Side-chain swaps in a nanobody against methionine--tRNA ligase

The target is methionine--tRNA ligase: MTTKKPLSWAEFERVEMRVGTVVSAEPFPEARNPSYRLLFDFGELGQRKTSAQITDKYSPEELVGRQVVAVVNFPPKQIANMMSECLVLGGIEGKIITLLRPDGVVKNGTRVG

The starting nanobody, numbered sequentially along its chain: QVQLAESGGGLVQPGGSLRLSCSASGGIDGFTYFGWYRQAPGKQRELVASIIDIKTTITNYADSVKGRFTISRDNVEKRVYLEMNNLKPEDTAVYYCNAIRGDTRYWGQGTQVTVSS

Modelled complex:
Amino acid sequence: MTTKKPLSWAEFERVEMRVGTVVSAEPFPEARNPSYRLLFDFGELGQRKTSAQITDKYSPEELVGRQVVAVVNFPPKQIANMMSECLVLGGIEGKIITLLRPDGVVKNGTRVG
Amino acid sequence: QVQLAESGGGLVQPGGSLRLSCSASGGIDGFTYFGWYRQAPGKQRELVASIIDIKTTITNYADSVKGRFTISRDNVEKRVYLEMNNLKPEDTAVYYCNAIRGDTRYWGQGTQVTVSS
């Protein structure tokens, strides 16, 4: 199928992706769609909040303590009663989202490229 | 196969203290995450305190226990502890140790904590 317009290297480099660890995960009932409220630790970059529609595949107990990949340089965005501060990345198969993870343990805050 | 073992549960009066301990067969080296969970009868299991240890150490606590509970990791004694102070009846639950090494999450069998007059 067709792809989006060709990407420049400069455009790719503007996306800041980092490895973080899930510190907490809990239901987010204020959101319109079934979601978790998540807190990540990104090491020297500090902790960031977000929401994600990943309730179909994951329980909170499966998430806490695992590493993820997130985009950290979006402007903060109000989602219901929470300020979202990053975007966690996953494979999208219809409504099912499978989180991306580093292949092995790396330092939190490690740049992804 | 790694097995987690909890100890230190028991009966205590309100306002009292307990220290829970968690050990792993083969020691705790290589574990990047420990969490204490609790489950009261008829309620869902909830995370109480956690320690993430990947180059640096981060702790986190449920709001209901902040200032009263402390999680710590002792690499010499090869144990993770939960110090519980100023205990309340609502802290009554089975407490479980949970941990991650590599790709695998492990659960202990649980230890009963009862806070009652």
């Amino acid at each position: 199928m067709t792809t989006k317009k060709p990407l420049s290297w400069a455009e790719f480099e503007r996306v800041e992706m980092r490895v973080g660890t899930v510190v907490s995960a809990e239901p987010f009932p204020e959101a319109r769609n079934p979601s978790y409220r998540l807190l990540f630790d990104f090491g020297e970059l500090g902790q960031r909040k977000t929401s994600a529609q990943i309730t179909d595949k994951y329980s909170p107990e499966e998430l806490v303590g695992r590493q993820v990949v997130a985009v950290v340089n979006f402007p903060p965005k109000q989602i219901a009663n929470m300020m979202s501060e990053c975007l966690v990345l996953g494979g999208i198969e219809g409504k099912i989202i499978t989180l991306l993870r580093p292949d092995g343990v790396v330092k939190n805050g490690t740049r992804v490229g | 196969q790694v097995q987690l073992a909890e100890s230190g549960g028991g009966l205590v009066q309100p306002g009292g203290s307990l220290r829970l301990s968690c050990s792993a067969s083969g020691g705790i080296d290589g574990f990047t995450y420990f969490g204490w969970y609790r489950q009261a009868p008829g309620k869902q299991r909830e995370l109480v305190a956690s320690i993430i240890d990947i180059k640096t150490t981060i702790t986190n606590y449920a709001d209901s226990v902040k200032g009263r509970f402390t999680i710590s990791r002792d690499n010499v004694e090869k144990r993770v502890y939960l110090e519980m102070n100023n205990l309340k009846p609502e802290d009554t639950a089975v407490y479980y140790c949970n941990a991650i090494r590599g790709d695998t999450r492990y659960w202990g069998q649980g230890t009963q904590v009862t806070v009652s007059s």

All structures and binding effects here come from computation rather than experiment.

The first round swaps the binder's threonine 32 to isoleucine in CDR1, and predicted binding is far weaker. Thr32 rests against the target's Val105, whereas the variant cannot be placed reliably. A larger hydrophobic group looks reasonable beside valine, but there may be too little room. The starting design remains the template.

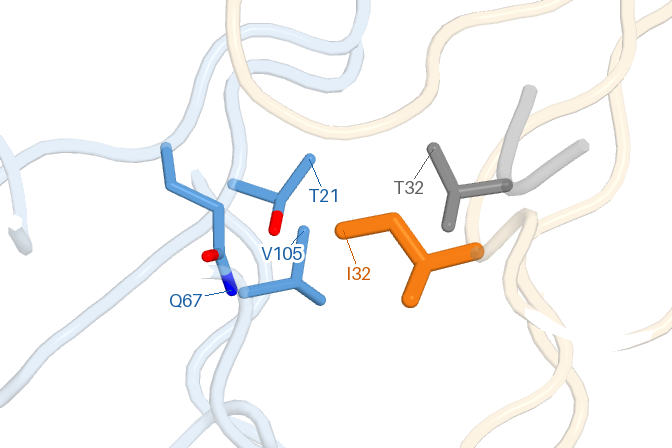
Threonine 32 (gray) to isoleucine (orange), with target residues Thr21, Gln67 and Val105 in blue. Here and below, any dashes link polar atoms that lie close in one sampled model; the text counts only contacts that most of the models share.

Round two takes tyrosine 33 to phenylalanine, also in CDR1, and the design ranks higher. Both rings lie against the target's Val64 and Gly65. Only the hydroxyl is removed, so this largely nonpolar patch probably prefers a ring with no polar group to bury. Phe33 joins the template.

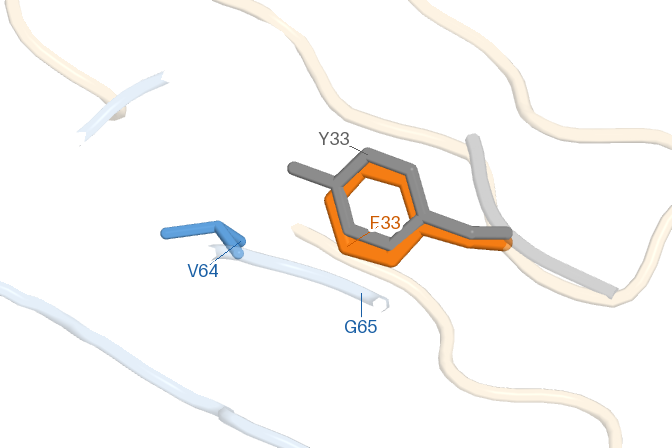
Tyrosine 33 to phenylalanine, with target Val64 and Gly65.

Round three combines isoleucine 58 to arginine in CDR2 with arginine 105 to asparagine in CDR3, and it underperforms badly in silico. Ile58 simply touches the target's Asp41, while Arg58 forms a salt bridge with it and hydrogen bonds to the target backbone at Gly43. However, Arg105's hydrogen bonds to the target backbone at Glu61, Glu62 and Val64 disappear, as the shorter Asn105 hardly reaches Glu61. The binder also loses Arg45's salt bridge to target Glu61 and Ile52's contact with target Val23. These losses seem to outweigh the gains.

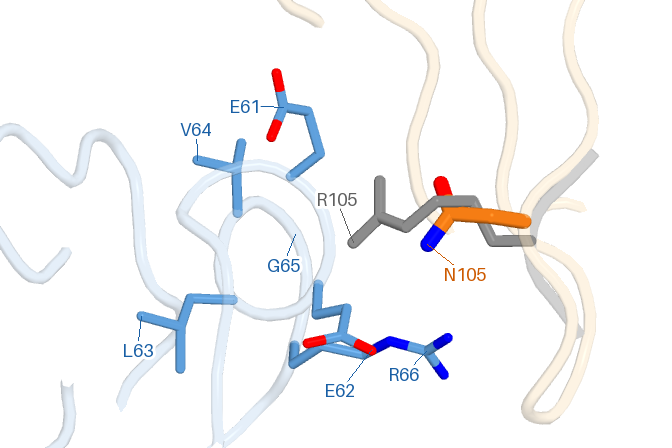
Arginine 105 to asparagine, with target Glu61 through Arg66.

In round four, the binder's serine 50 goes to lysine, lysine 55 to arginine and aspartate 103 to tyrosine. The result is far inferior by the score. In the template, Ser50 has no steady partner, Lys55 touches target Lys107, and Asp103 makes a backbone hydrogen bond to target Arg66. The variant has no dependable placement, so contacts cannot show which swap is responsible.

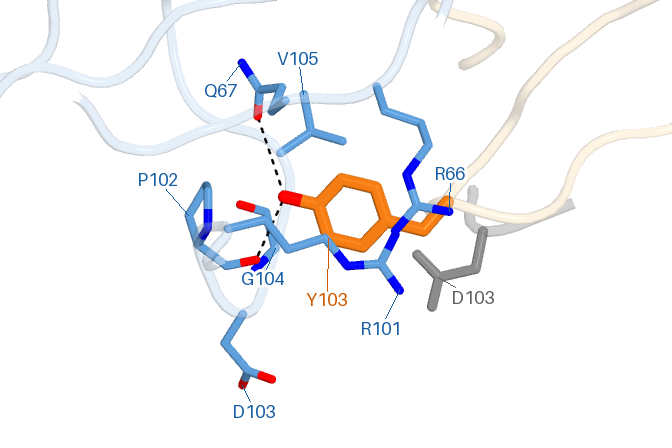
Binder aspartate 103 to tyrosine, with target Arg66, Gln67 and Arg101 through Val105.

Round five changes isoleucine 52 to arginine in CDR2 and threonine 104 to valine in CDR3, and the modelled interaction gets much weaker. Ile52 covers the target's Thr21 and Val23, while Thr104 only grazes target Arg66. Putting a charge against that strand surface is the likelier problem, though there is no trustworthy complex to inspect.

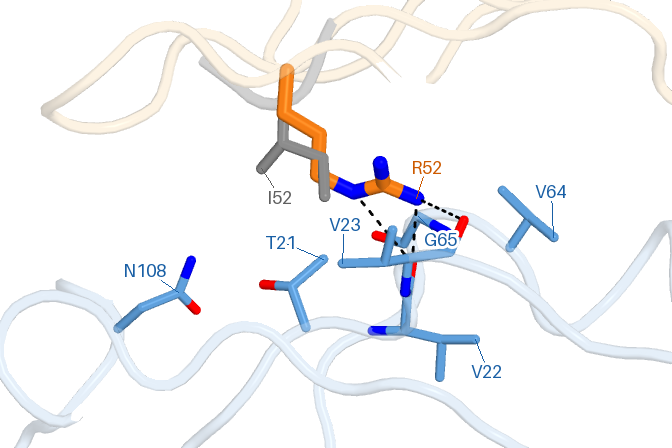
Isoleucine 52 to arginine, with target residues including Thr21 and Val23.

Round six swaps the binder's phenylalanine 33 to arginine and isoleucine 52 to phenylalanine, and it ranks far lower. The original pair covers target Val64, Gly65, Thr21 and Val23, and the variant finds no convincing way to sit. Charge at 33, bulk at 52 or both could be the cause.

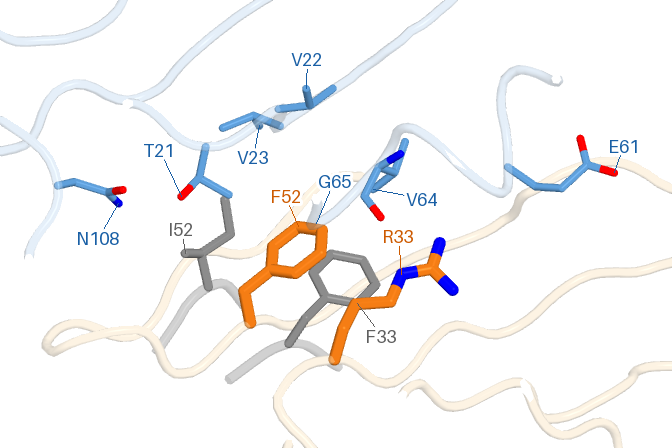
Isoleucine 52 to phenylalanine and phenylalanine 33 to arginine, with target Thr21, Val23, Val64 and Gly65.

Round seven tries aspartate 103 to leucine in CDR3, and predicted binding is about the same. The backbone hydrogen bond to target Arg66 gives way to contacts with target Glu26 and Arg37. The nanobody also sits differently, so this is more than a local exchange of partners. The template stays as it is.

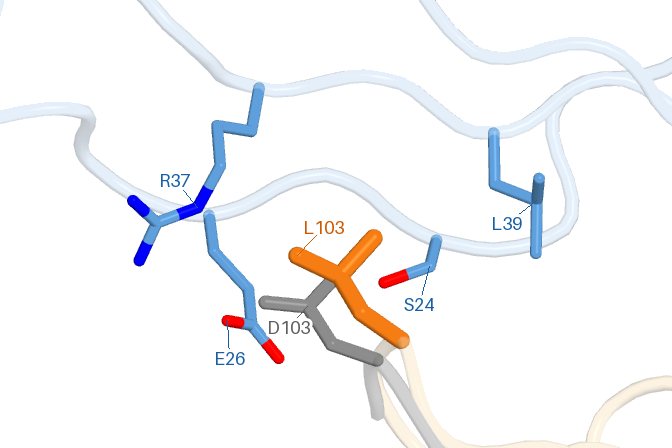
Binder aspartate 103 to leucine, with the old binder laid onto the new pose beside target Glu26 and Arg37.

With arginine 105 to tyrosine in CDR3, round eight is far inferior by the score. Arg105 hydrogen bonds to the target backbone at Glu61, Glu62 and Val64, while the variant's placement is uncertain. A guanidinium group can donate to several carbonyls at once, which a tyrosine hydroxyl presumably cannot match.

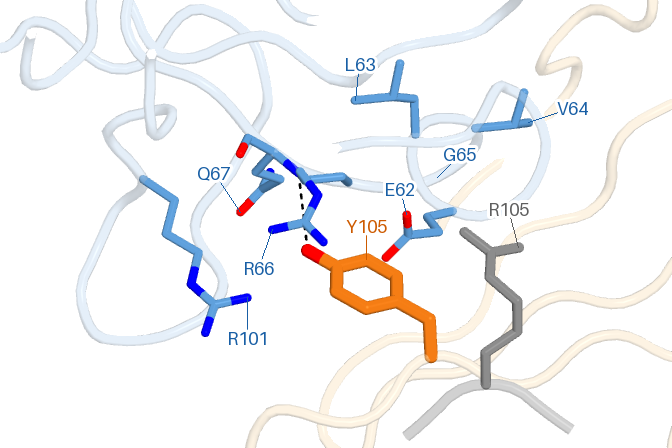
Arginine 105 to tyrosine, with target Glu62 through Gln67 and Arg101.

Round nine makes neighbouring CDR2 swaps, lysine 55 to aspartate and threonine 56 to arginine, and predicted binding is stronger. Position 55 still touches the target's Lys107, now with an opposite charge. Thr56 has no steady partner, but Arg56 forms a salt bridge with target Asp41. Elsewhere, binder Asp103 loses its backbone hydrogen bond to target Arg66, and binder Arg105 is no longer close to that residue's positive charge. Better charge matching is a plausible reason, though neither swap is isolated. Both enter the template.

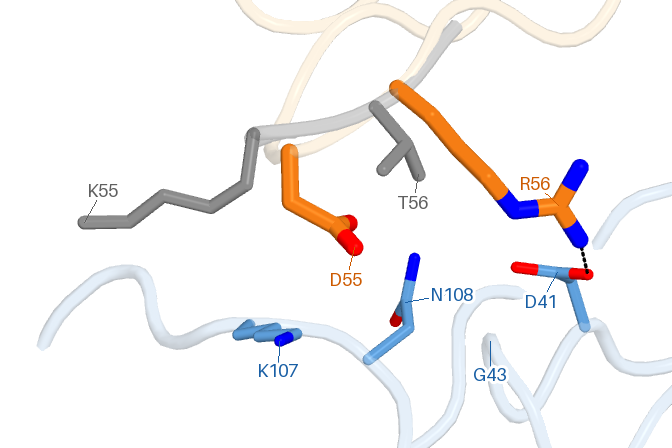
Lysine 55 to aspartate and threonine 56 to arginine, with target Asp41, Gly43, Lys107 and Asn108.

Round ten takes the binder's aspartate 53 to serine, glycine 102 to glutamate and aspartate 103 to leucine, and it outperforms the template in silico. Positions 53 and 102 have no steady target contact before or after. Position 103, which in this template forms a salt bridge with target Arg101, now lies against the target's own Asp103. Losing a salt bridge is no obvious gain, and leucine alone makes little difference in round seven, so the contacts leave this result unexplained. All three swaps carry forward.

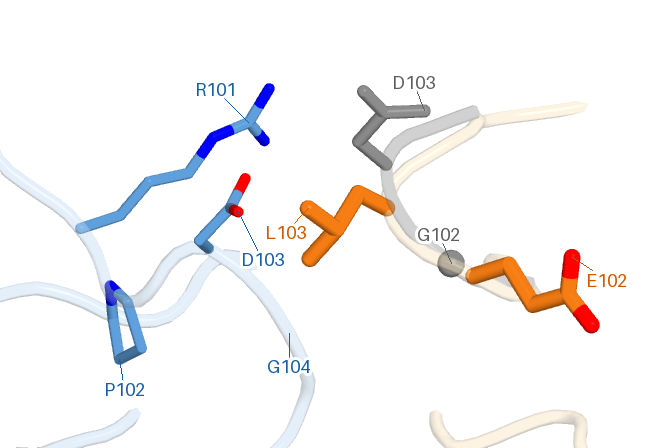
Binder aspartate 103 to leucine and glycine 102 to glutamate, with target Arg101 through Gly104.

Round eleven changes the binder's phenylalanine 33 to tyrosine, isoleucine 58 to valine and leucine 103 to aspartate. It ranks lower. Tyr33 keeps the ring's contacts, and Asp103 regains the salt bridge with target Arg101. Ile58 sits against target Val23 and Asp41, whereas the smaller valine only brushes them and Gln47. Looser packing and the returning hydroxyl may both contribute.

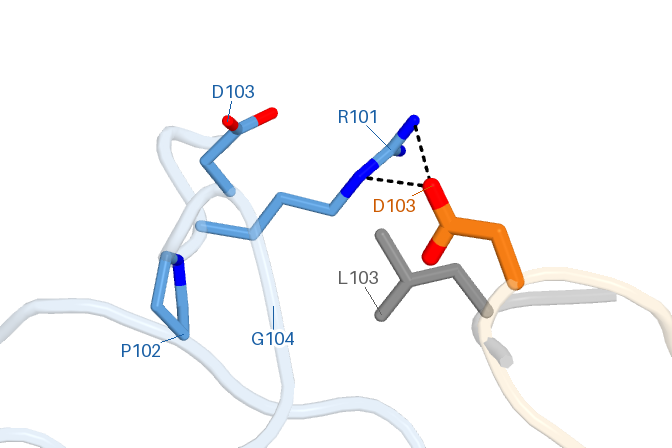
Binder leucine 103 to aspartate, with target Arg101 through Gly104.

In round twelve, the binder's phenylalanine 33 goes to tyrosine, arginine 56 to histidine and isoleucine 100 to aspartate, and the modelled interaction gets far weaker. Tyr33 still meets target Val64 and Gly65. Arg56 by now only skims target Glu44, while His56 hydrogen bonds to target Asp41. Position 100 leaves target Gly65 for a salt bridge with Arg66. Binder Ile52 gains contact with target Gly65, and Asp55 a hydrogen bond to target Asn108. Against that, the binder's Leu47 and Leu103 lose target Val64 and Asp103, and its Arg105 nears the like charge of target Arg66. New polar bonds apparently do not repay the lost packing.

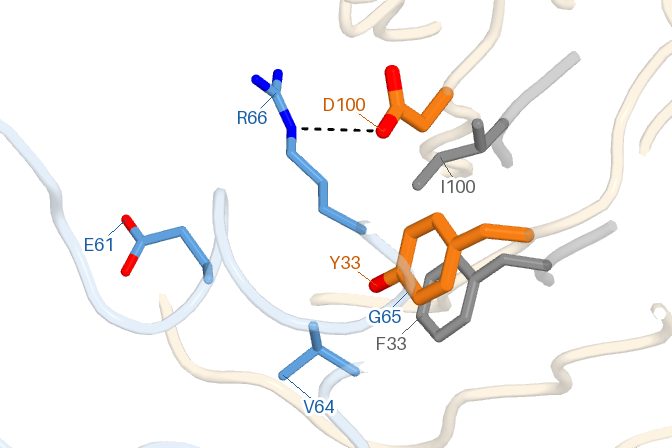
Phenylalanine 33 to tyrosine and isoleucine 100 to aspartate, with target Glu61, Val64, Gly65 and Arg66.

Round thirteen swaps the binder's threonine 32 to aspartate, phenylalanine 33 to tyrosine and isoleucine 58 to leucine, and it underperforms heavily in silico. Positions 32 and 33 keep their partners, which puts a carboxylate against the target's nonpolar Val105, probably at a cost. Leu58 retains target Asp41 but misses Val23, and binder Leu103 loses its contact too. The blame cannot be divided among the swaps.

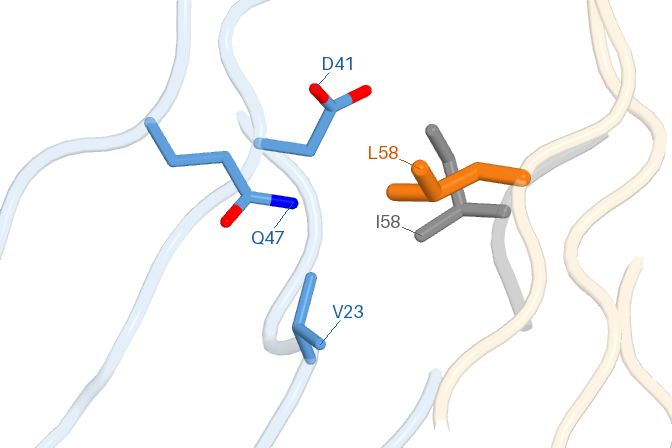
Isoleucine 58 to leucine, with target Val23, Asp41 and Gln47.

Round fourteen is isoleucine 54 to threonine in CDR2, and predicted binding is weaker. Ile54 lies across the target's Gln67 and Val105. Thr54 instead hydrogen bonds to target Asn108, and binder Leu103 comes away from target Asp103. Nonpolar coverage seems worth more here than the hydrogen bond.

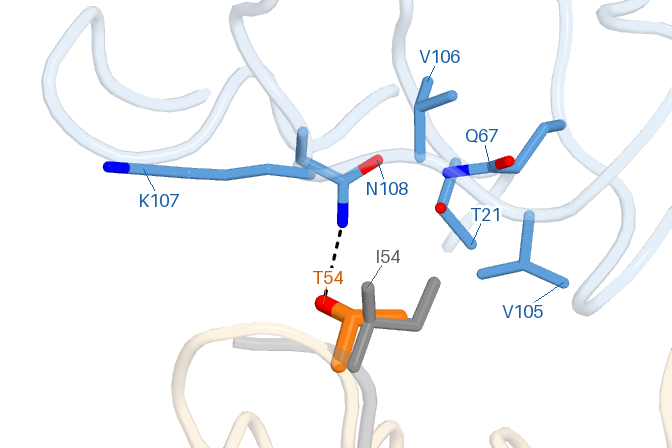
Isoleucine 54 to threonine, with target residues including Gln67, Val105 and Asn108.

Round fifteen pairs isoleucine 58 to phenylalanine in CDR2 with isoleucine 100 to leucine in CDR3, and the variant is inferior by the score. Position 58 still touches target Val23 and Asp41, and position 100 target Gly65, although binder Leu103 loses its contact. Side-chain shape may matter, but the contacts explain little.

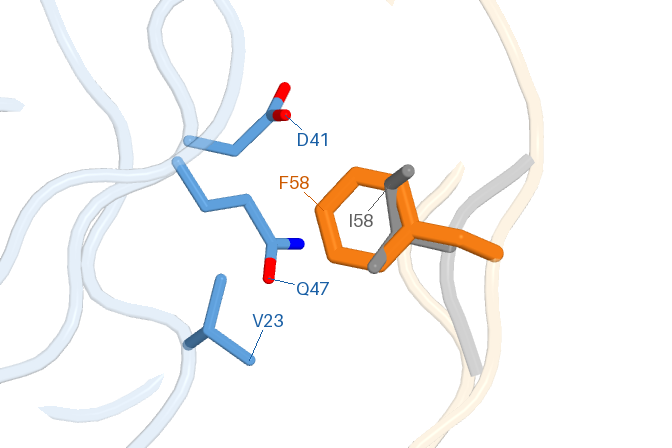
Isoleucine 58 to phenylalanine, with target Val23, Asp41 and Gln47.

Round sixteen takes the binder's phenylalanine 33 to glutamine and arginine 105 to tryptophan, and it ranks far lower. No reliable complex emerges. The swaps remove both the ring over target Val64 and Gly65 and the guanidinium that bonds to the adjacent backbone, so either could be responsible.

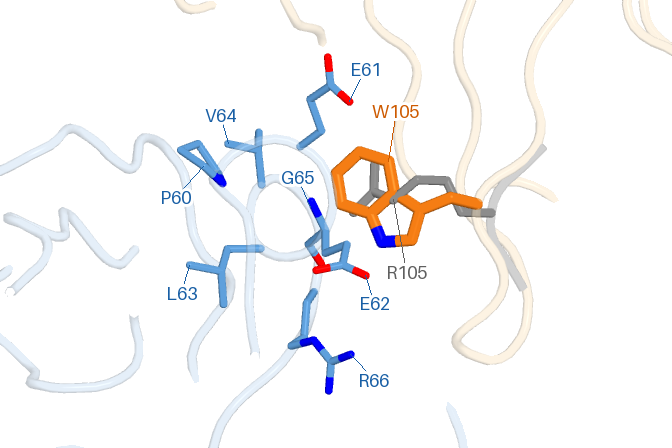
Arginine 105 to tryptophan, with the variant laid onto the earlier design's pose beside target Pro60 through Arg66.

Round seventeen changes aspartate 55 to asparagine in CDR2, leaving the modelled interaction essentially unchanged. Asn55 keeps the contact with target Lys107, avoids the like charge of target Asp41 and hydrogen bonds to the backbone of target Asn108. Binder Ile54 loses target Val105, which may offset those gains. A negative charge at 55 thus looks dispensable, though Asp55 stays in the template.

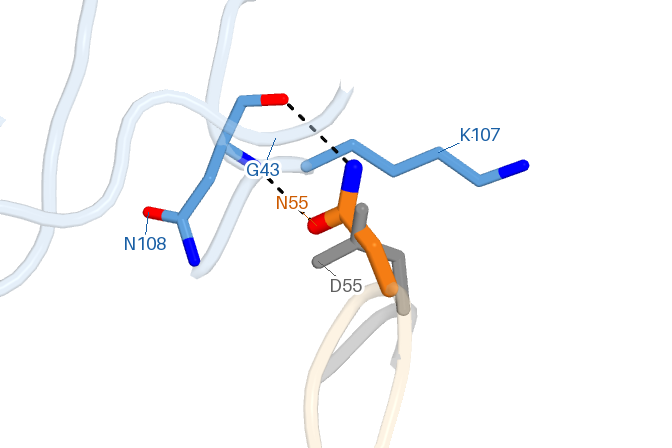
Aspartate 55 to asparagine, with target Gly43, Lys107 and Asn108.

Round eighteen swaps arginine 105 to glycine in CDR3, and predicted binding is far weaker. Arginine's hydrogen bonds to the target backbone and its packing against target Glu62 vanish, with no steady contact in their place. The binder's Ile54 and Leu103 also lose target Val105 and Asp103, suggesting that Arg105 helps seat the wider interface.

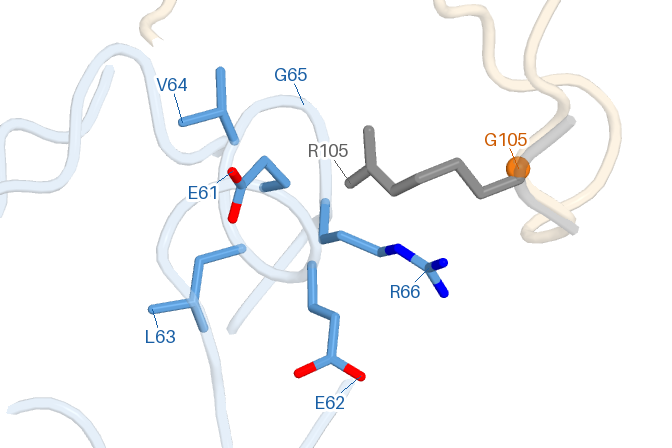
Arginine 105 to glycine, with target Glu61 through Arg66.

The best design is the template from round ten, which ranks far higher than the start and has a confidently predicted interface. It carries tyrosine 33 to phenylalanine, aspartate 53 to serine, lysine 55 to aspartate, threonine 56 to arginine, glycine 102 to glutamate and aspartate 103 to leucine.

Its sequence is: QVQLAESGGGLVQPGGSLRLSCSASGGIDGFTFFGWYRQAPGKQRELVASIISIDRTITNYADSVKGRFTISRDNVEKRVYLEMNNLKPEDTAVYYCNAIRELTRYWGQGTQVTVSS

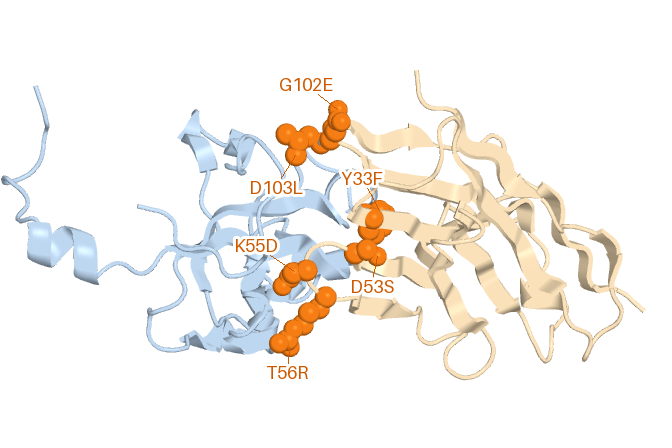
The whole final complex, with the target pale blue, the binder pale orange and side chains that differ from the start as orange spheres.

The predictions favor a binder that holds the target's Glu61 to Gly65 stretch. That calls for arginine at binder position 105 to bond with the backbone, since every variant lacking it ranks far lower, and phenylalanine at 33 over target Val64 and Gly65. The binder's Ile100 and its framework residues Tyr37, Arg45, Leu47 and Trp107 meet the same stretch, though those framework positions are untested. In CDR2, the predictions favor isoleucines at 52, 54 and 58 against target Thr21, Val23, Asp41, Gln67 and Val105, with direct evidence only for 54. In CDR1 they favor a small, neutral threonine at 32.

Binder positions 55 and 103 look more tolerant. Aspartate and asparagine do about equally well at 55 alongside Arg56, and Leu103 ranks higher only in company with Ser53 and Glu102. The modelling argues against replacing Arg105, enlarging Thr32, putting charges on the nonpolar patches, or giving up snug packing for an extra hydrogen bond or salt bridge.